# Refining a minibinder against dTDP-4-dehydrorhamnose 3,5-epimerase

The target is dTDP-4-dehydrorhamnose 3,5-epimerase from Acetobacteraceae, an enzyme of rhamnose biosynthesis.

Target sequence: MDIQTFNIAGMILLTPPRFGDERGYFSETFNAARMKEIGISGPFVQDNHSLSCQRGVVRGLHCQLAPHAQGKLVRCTRGSIWDVGVDIRAGSPTFGQWVGATLSAENGSQLWIPTGFLHGFCTLSENAEVQYKCTDFWDRDCERSVRWDDPLLAIDWPVSEKDVILSEKDAAALPFSNVDDWFHI

Starting binder, 63 residues: EKLLNFLERKRGYVLRVYDKKKDIDIEQNFRSKEKAEEVAKELREKLKENGVSPDDFEVEIKE

A model of the two together, with the target as the first chain:
């Protein structure tokens, strides 16, 4: 399994091996004991799946606060996305910095977004399907959103403002400046 | 003070790394150019140690 860490502590990009022949391939995409060994701890209690029909769909930026903070292990099962995590842990030396990565059905990569991070993605293809495993249940009262295009975060989205497709909720999300008491190191 | 410090980060730097063999495009945001260059140098050294050709990936720093 290929593993990459970043200057931002806690985020991990991983690519499980694929064992292939002329019929296709087999890949173990999740093993809780293996994930724990590399610093990706559960419990993993909820899996989510999305289909985004159009290219340039942005979902995010989202997180959940305590007591239902979520780590997310994200993979793209059809098409391609650009997936991003933003460090919002007050006191972190990398507070407000982000990592984004291409996840696709073809590359088989997964991105670990720990608790204390915002998460979002942009679809790079039509009919992109995303699956992610969560370490806590969805909770409406703990859910928080931050604007995708916040100028302080300055995320280098692979879609322009004029081409982006957003839900009403994400389009109306609050600025980044309101997050400084959400998480602490 | 948080705002002033964050405004300096807004002028930040993006390290882009594209692995041509795996088709994996990765971007990391940095507050300082010096840190982005340090991480880029460390990455290139690791790839050399692992026998990866420099022609198999692209590394750039964007403002």
């Amino acid at each position: 399994m290929d593993i990459q860490t970043f200057n931002i502590a806690g985020m991990i990009l991983l690519t499980p091996p694929r064992f292939g022949d002329e019929r296709g391939y087999f890949s173990e995409t999740f093993n809780a004991a293996r994930m724990k060994e590399i610093g990706i701890s559960g419990p993993f209690v909820q899996d989510n799946h999305s289909l985004s029909c159009q290219r340039g769909v942005v979902r995010g930026l989202h997180c959940q606060l305590a007591p239902h903070a979520q780590g997310k292990l994200v993979r793209c099962t059809r098409g391609s996305i650009w997936d991003v995590g933003v460090d919002i842990r007050a006191g972190s030396p990398t507070f407000g910095q982000w990592v984004g990565a291409t996840l696709s059905a073809e590359n088989g990569s997964q991105l670990w977004i720990p608790t204390g991070f915002l998460h979002g993605f942009c679809t790079l293809s039509e009919n992109a399907e995303v699956q992610y495993k969560c370490t806590d249940f969805w909770d409406r009262d703990c859910e928080r959103s931050v604007r995708w295009d916040d100028p302080l975060l300055a995320i280098d989205w692979p879609v322009s403002e004029k081409d982006v497709i957003l839900s009403e909720k994400d389009a109306a999300a609050l600025p980044f400046s309101n997050v400084d008491d959400w998480f602490h190191i | 003070e948080k705002l002033l410090n964050f405004l300096e980060r807004k002028r930040g730097y993006v390290l882009r790394v594209y692995d041509k063999k795996k088709d994996i495009d990765i971007e990391q945001n940095f507050r300082s150019k010096e840190k982005a260059e340090e991480v880029a140098k460390e990455l290139r050294e690791k790839l050399k140690e692992n026998g990866v050709s420099p022609d198999d990936f692209e590394v750039e720093i964007k403002e």

The site centres on an exposed strand edge, where the binder's second strand pairs with the backbone of target Trp98, Gly100 and Thr102. Target Phe6, Asn7 and Leu13 lie on one side, with Trp82 and a loop bearing Leu152 and Asp156 on the other.

All structures and outcomes here are model predictions, untested by experiment. Each mutant is made from the best design so far, the template, and compared with it. Mutations always refer to the binder.

## 1. L7Y+R9Y+D25Y+Q28L

In the binder's first helix, Leu7 grazes target Leu152 and Arg9 has no lasting contact. On the pairing strand, Asp25 hydrogen-bonds through its backbone to target Thr102, and Gln28 rests on target Phe6 and Val99.

The mutant ranks far worse. Binder Tyr7 loses touch, but Tyr9 reaches target Leu152, Tyr25 adds target Trp82, and Leu28 keeps the same partners. These contacts do not explain the drop.

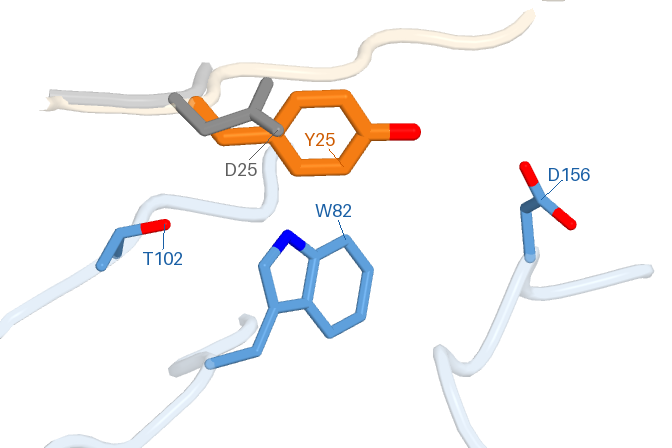
D25Y beside target Trp82, Thr102 and Asp156, with the old side chain gray, the new one orange and target residues blue. Here and below, any dashes link polar atoms that lie close in one sampled model; the discussion ignores those that don't recur across predictions.

## 2. K2L+D23S+F30Y+K62G

Binder Lys2 is out of contact, and Asp23 brushes target Thr102 and Asn107. Binder Phe30 lies against target Asn7, while Lys62, in the third strand, forms a salt bridge with target Asp156.

By the score, this mutant is far inferior. Binder Tyr30 still meets target Asn7, but Gly62 cannot make the salt bridge. That loss, glycine's flexibility in a strand or tyrosine's added hydroxyl could each contribute.

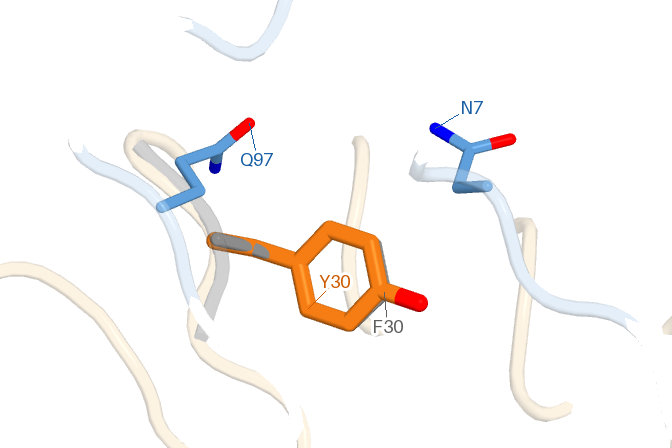
F30Y near target Asn7 and Gln97.

## 3. D23Q+F30S

Binder Asp23 starts the pairing strand, lightly touching target Thr102 and Asn107. Phe30 ends it, against target Asn7.

The pair ranks worse. Binder Gln23 adds only a faint contact with target Glu106, and Ser30 leaves target Asn7, just skimming Gln97. Binder Glu27 and Gln28 also lose target Trp82 and Phe6, respectively, so removing the ring may loosen the strand's seating.

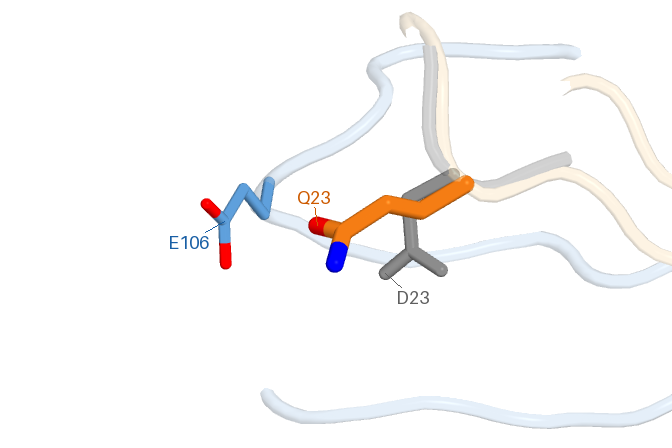
D23Q beside target Glu106.

## 4. R9S+Q28M

Binder Arg9 has no regular partner, whereas Gln28 lies on target Phe6 and Val99.

The ranking is essentially unchanged, and the template stays. Binder Ser9 remains out of contact, and Met28 covers the same two target residues. Methionine is flexible and close to glutamine in size, which probably makes it an easy substitute.

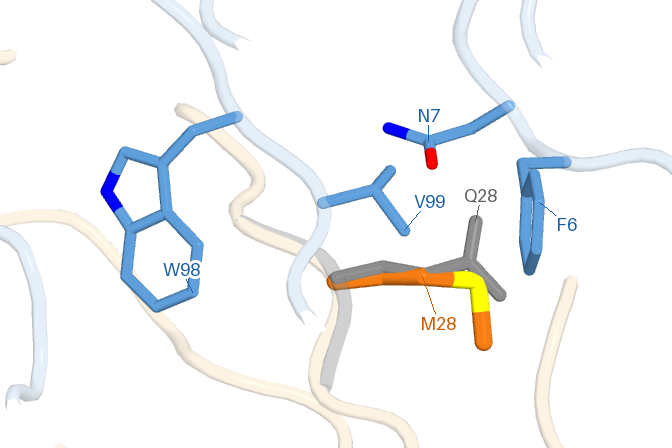
Q28M among target Phe6, Asn7, Trp98 and Val99.

## 5. N29L+F30T

Binder Asn29 pairs with the backbone of target Trp98 and nestles against that residue and Gln97. Its neighbour Phe30 covers target Asn7.

This combination ranks far worse. Binder Leu29 retains Trp98 but no longer packs on Gln97, and Thr30 leaves Asn7. As in mutant 3, the strand loses packing on target Trp82 and Phe6. The missing ring is a shared suspect, though leucine also removes a polar group.

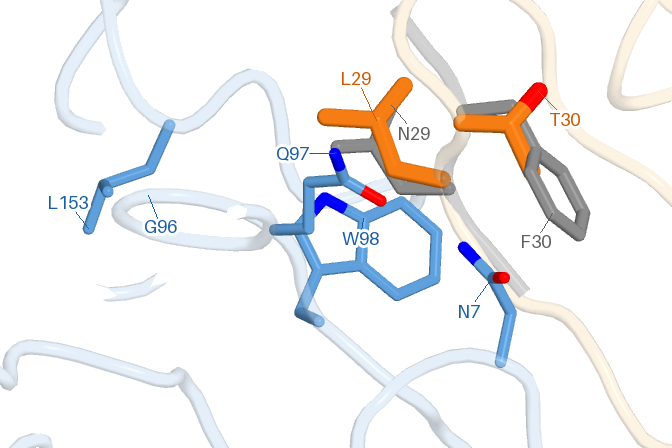
N29L+F30T with target Asn7, Gln97 and Trp98.

## 6. I24H+N29H

Binder Ile24 leans on target Asn107, and Asn29 on target Gln97 and Trp98.

The mutant is level with the template and is not kept. Binder His24 hydrogen-bonds to target Ser109, while His29 adds a hydrogen bond to target Trp98. Lost packing, including binder Glu27 on target Asp156 and Gln28 on target Val99, may offset these gains.

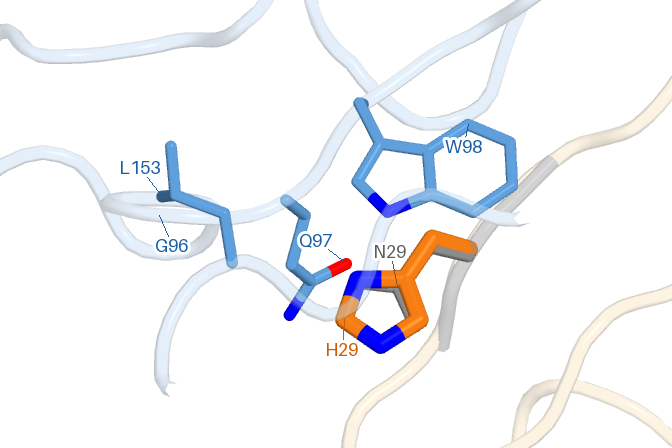
N29H beside target Gly96, Gln97, Trp98 and Leu153.

## 7. V14I+I24L

Val14, in the binder's first strand, sits on target Trp98. Binder Ile24 contacts target Asn107.

This mutant ranks better and becomes the template, carrying both mutations forward. Binder Ile14, one carbon larger, reaches target Asp156 as well as Trp98. Binder Leu24 trades polar Asn107 for target Leu13 and Thr102. Both plausibly improve the fit, but their contributions cannot be separated.

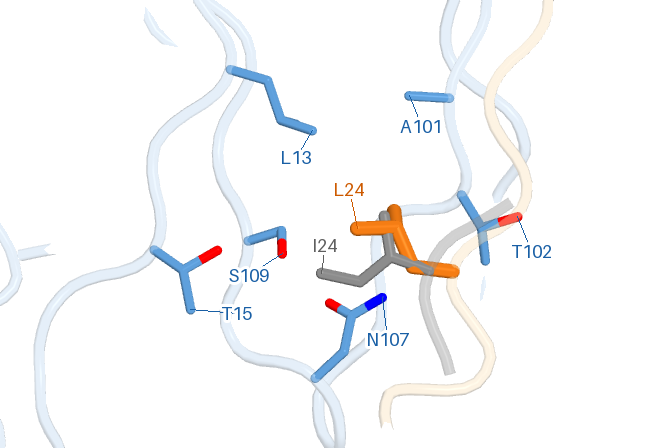
I24L near target Leu13, Thr102 and Asn107.

## 8. I14F+N29F

Both binder positions touch target Trp98, with Ile14 also meeting target Asp156 and Asn29 meeting target Gln97.

The result is inferior by the score. The phenylalanines keep those partners, and binder Phe29 adds target Ala154. However, the binder loses packing on target Trp82 and hydrogen bonds to the backbone of target Asn7 and Pro93. Two large rings around one tryptophan may displace their neighbours.

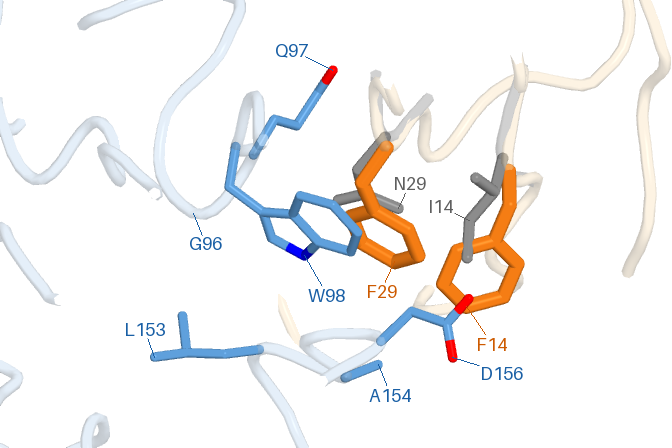
I14F+N29F around target Gln97, Trp98, Ala154 and Asp156.

## 9. E27R+N29Q+F30E+R31L

Binder Glu27 pairs with target Gly100 and packs on target Trp82, Trp98 and Asp156. Binder Asn29 pairs with target Trp98, Phe30 covers target Asn7, and Arg31 hydrogen-bonds to the backbone of target Pro93 and Phe95.

The mutant ranks far worse. Its position on the target is too uncertain for contacts to be read. Changing so much of the central interface at once probably removes several supports.

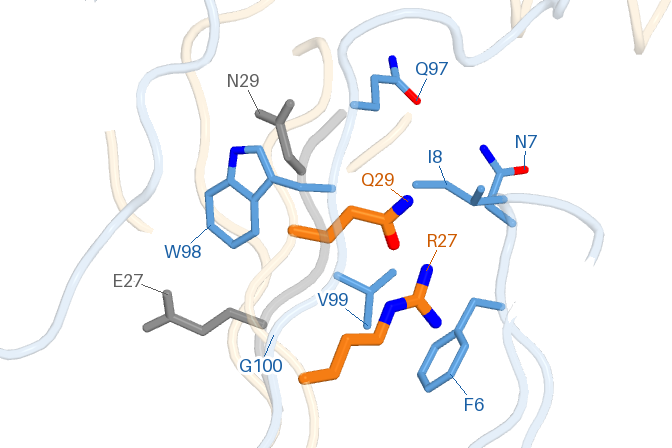
E27R+N29Q laid onto the template's pose, near target Gln97, Trp98 and Gly100.

## 10. K22R+E27L

Lys22, in a binder loop, forms a salt bridge with target Asp2. Binder Glu27 lies against target Trp82 and Trp98, close to the like charge of Asp156.

The two designs rank about equally, so the template remains. Binder Arg22 preserves the bridge, and Leu27 preserves the packing and backbone pairing. Removing the like charge brings no evident gain, perhaps because binder Gln28 also loses its hydrogen bond to target Asn7.

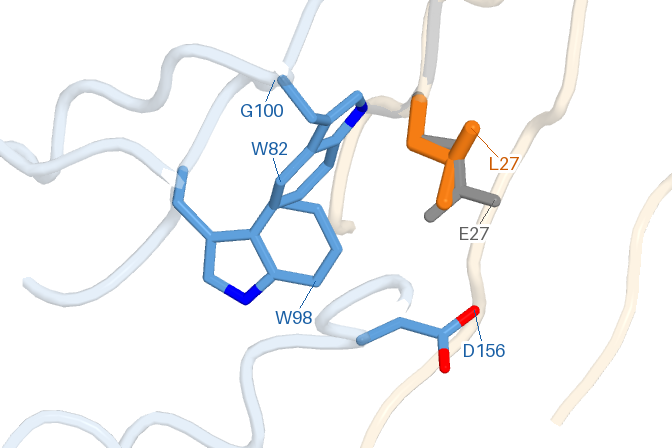
E27L among target Trp82, Trp98, Gly100 and Asp156.

## 11. K22H+L24T+D25N+I26N

Binder Lys22 bridges to target Asp2, Leu24 packs on target Leu13 and Thr102, Asp25 pairs with target Thr102, and Ile26 covers target Phe6 and Leu13.

The score hardly moves, and the template is retained. The salt bridge disappears, and binder Thr24 shifts from target Leu13 to Asn107. Binder Asn25 adds a hydrogen bond to target Trp82, while Asn26 rests on target Ala101 and bonds to the Thr102 backbone. New polar contacts seem to compensate for the losses.

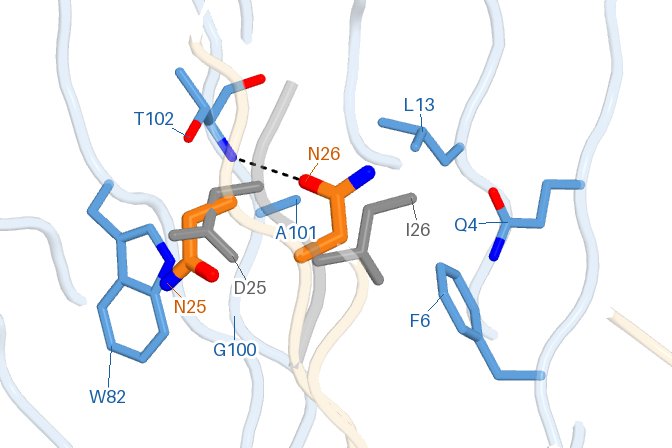
D25N+I26N near target Phe6, Leu13, Trp82, Ala101 and Thr102.

## 12. L24F+K35S

Binder Leu24 fits against target Leu13 and Thr102. Lys35, in the binder's second helix, only grazes target Asn7.

This pair ranks worse. Binder Ser35 is out of contact, and Phe24 abandons both partners, merely brushing target Gln4. The salt bridge to target Asp2 and a hydrogen bond to target Thr102 also vanish. The ring is probably too large for a spot that accommodates Ile, Leu, Thr and His.

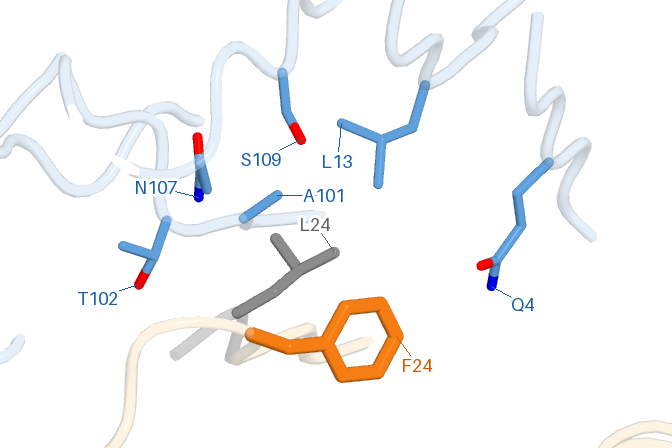
L24F near target Gln4, Leu13 and Thr102.

## 13. E8K+I14R+D25E+N29H

Binder Glu8 rests on target Leu152, and Ile14 on target Trp98 and Asp156. Binder Asp25 and Asn29 pair with target Thr102 and Trp98, respectively.

The mutant is superior by the score, and all four mutations enter the template. Binder Arg14 keeps its packing, hydrogen-bonds to the backbone of target Ala154 and forms a salt bridge with Asp156, as binder Arg11 now does too. Binder Glu25 packs on target Trp82 and Thr102, His29 adds a hydrogen bond to target Trp98, and Lys8 only skims target Leu152. Charge pairing with Asp156 is a likely contributor, though no mutation is isolated.

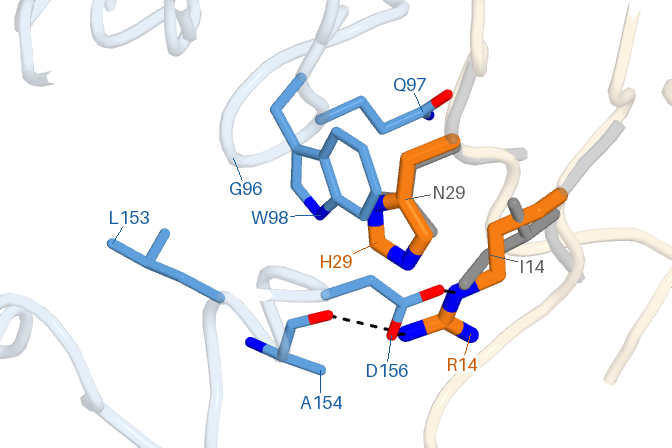
I14R+N29H with target Gln97, Trp98, Ala154 and Asp156.

## 14. L7I+I61V

Binder Leu7 lies on target Leu152, while Ile61, in the third strand, has no lasting target contact.

The ranking holds steady, leaving the template in place. Neither new residue touches the target consistently, which suggests that this helix contact matters little.

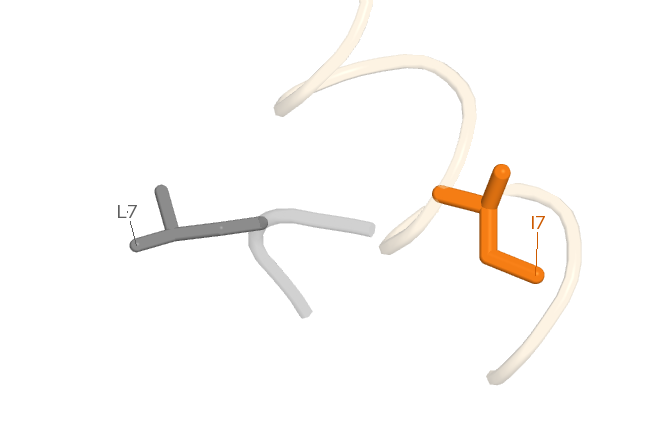
L7I with the old binder laid onto the new pose and no target residue close enough to draw.

## 15. K8N+F30W

Binder Lys8 lightly touches target Leu152, and Phe30 packs against target Asn7.

The mutant proves far inferior by the score. Binder Asn8 loses contact. Binder Trp30 stays on target Asn7, but Gln28 loses its hydrogen bond to that residue's backbone. The larger ring may fit poorly, although asparagine could also weaken the helix.

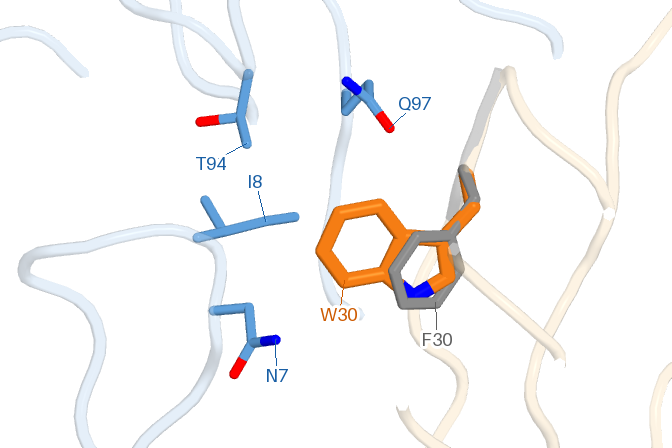
F30W near target Asn7, Ile8, Thr94 and Gln97.

## 16. R14N+Q28W+K35H+K62H

Binder Arg14 engages target Trp98, Ala154 and Asp156, while Gln28 packs on target Phe6 and bonds to the Asn7 backbone. Binder Lys35 and Lys62 graze target Asn7 and Asp156, respectively.

These mutations rank far worse. Binder Asn14 retains only target Trp98, and both arginine salt bridges to Asp156 disappear. Binder Trp28 spreads over target Gln4, Phe6 and Val99 without the hydrogen bond, and the histidines remain marginal. Lost charge pairing and added bulk are both plausible causes.

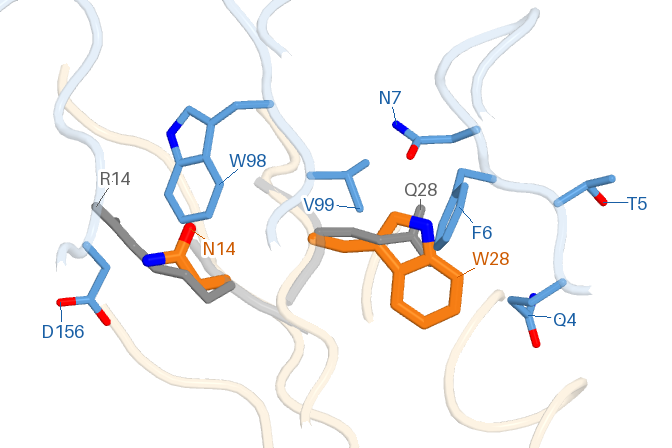
R14N+Q28W with target Gln4, Phe6, Trp98, Val99 and Asp156.

## The final design

Mutant 13 is the best overall. It differs from the start by E8K+V14R+I24L+D25E+N29H, ranks better, and has a confidently predicted interface.

Final sequence: EKLLNFLKRKRGYRLRVYDKKKDLEIEQHFRSKEKAEEVAKELREKLKENGVSPDDFEVEIKE

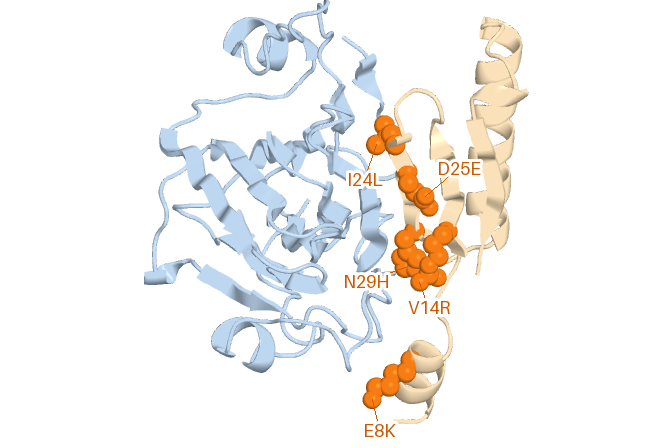
The final complex, with the target pale blue, the binder pale orange and side chains that differ from the start as orange spheres.

## What this target wants

The predictions favor a binder strand whose positions 25, 27 and 29 pair with target Thr102, Gly100 and Trp98. Along that strand, they favor Glu at 25, Glu or Leu at 27, and polar His or Asn at 29. Beside it, Arg14 suits the site, probably because its long chain covers target Trp98 while its charge joins binder Arg11 at target Asp156.

Toward target Leu13 and Phe6, the models favor Leu at binder position 24 and flexible Gln or Met at 28. Positions 22 to 26 also tolerate a more polar set of side chains. Phe30 is worth keeping against target Asn7, since every mutant replacing it ranks worse, although each carries other mutations too.

The predictions argue against bulky rings at binder positions 14, 24 and 28, purely hydrophobic residues at 29, and stripping positive charge from around target Asp156. They give little reason to accept extra packing at the cost of existing hydrogen bonds and salt bridges.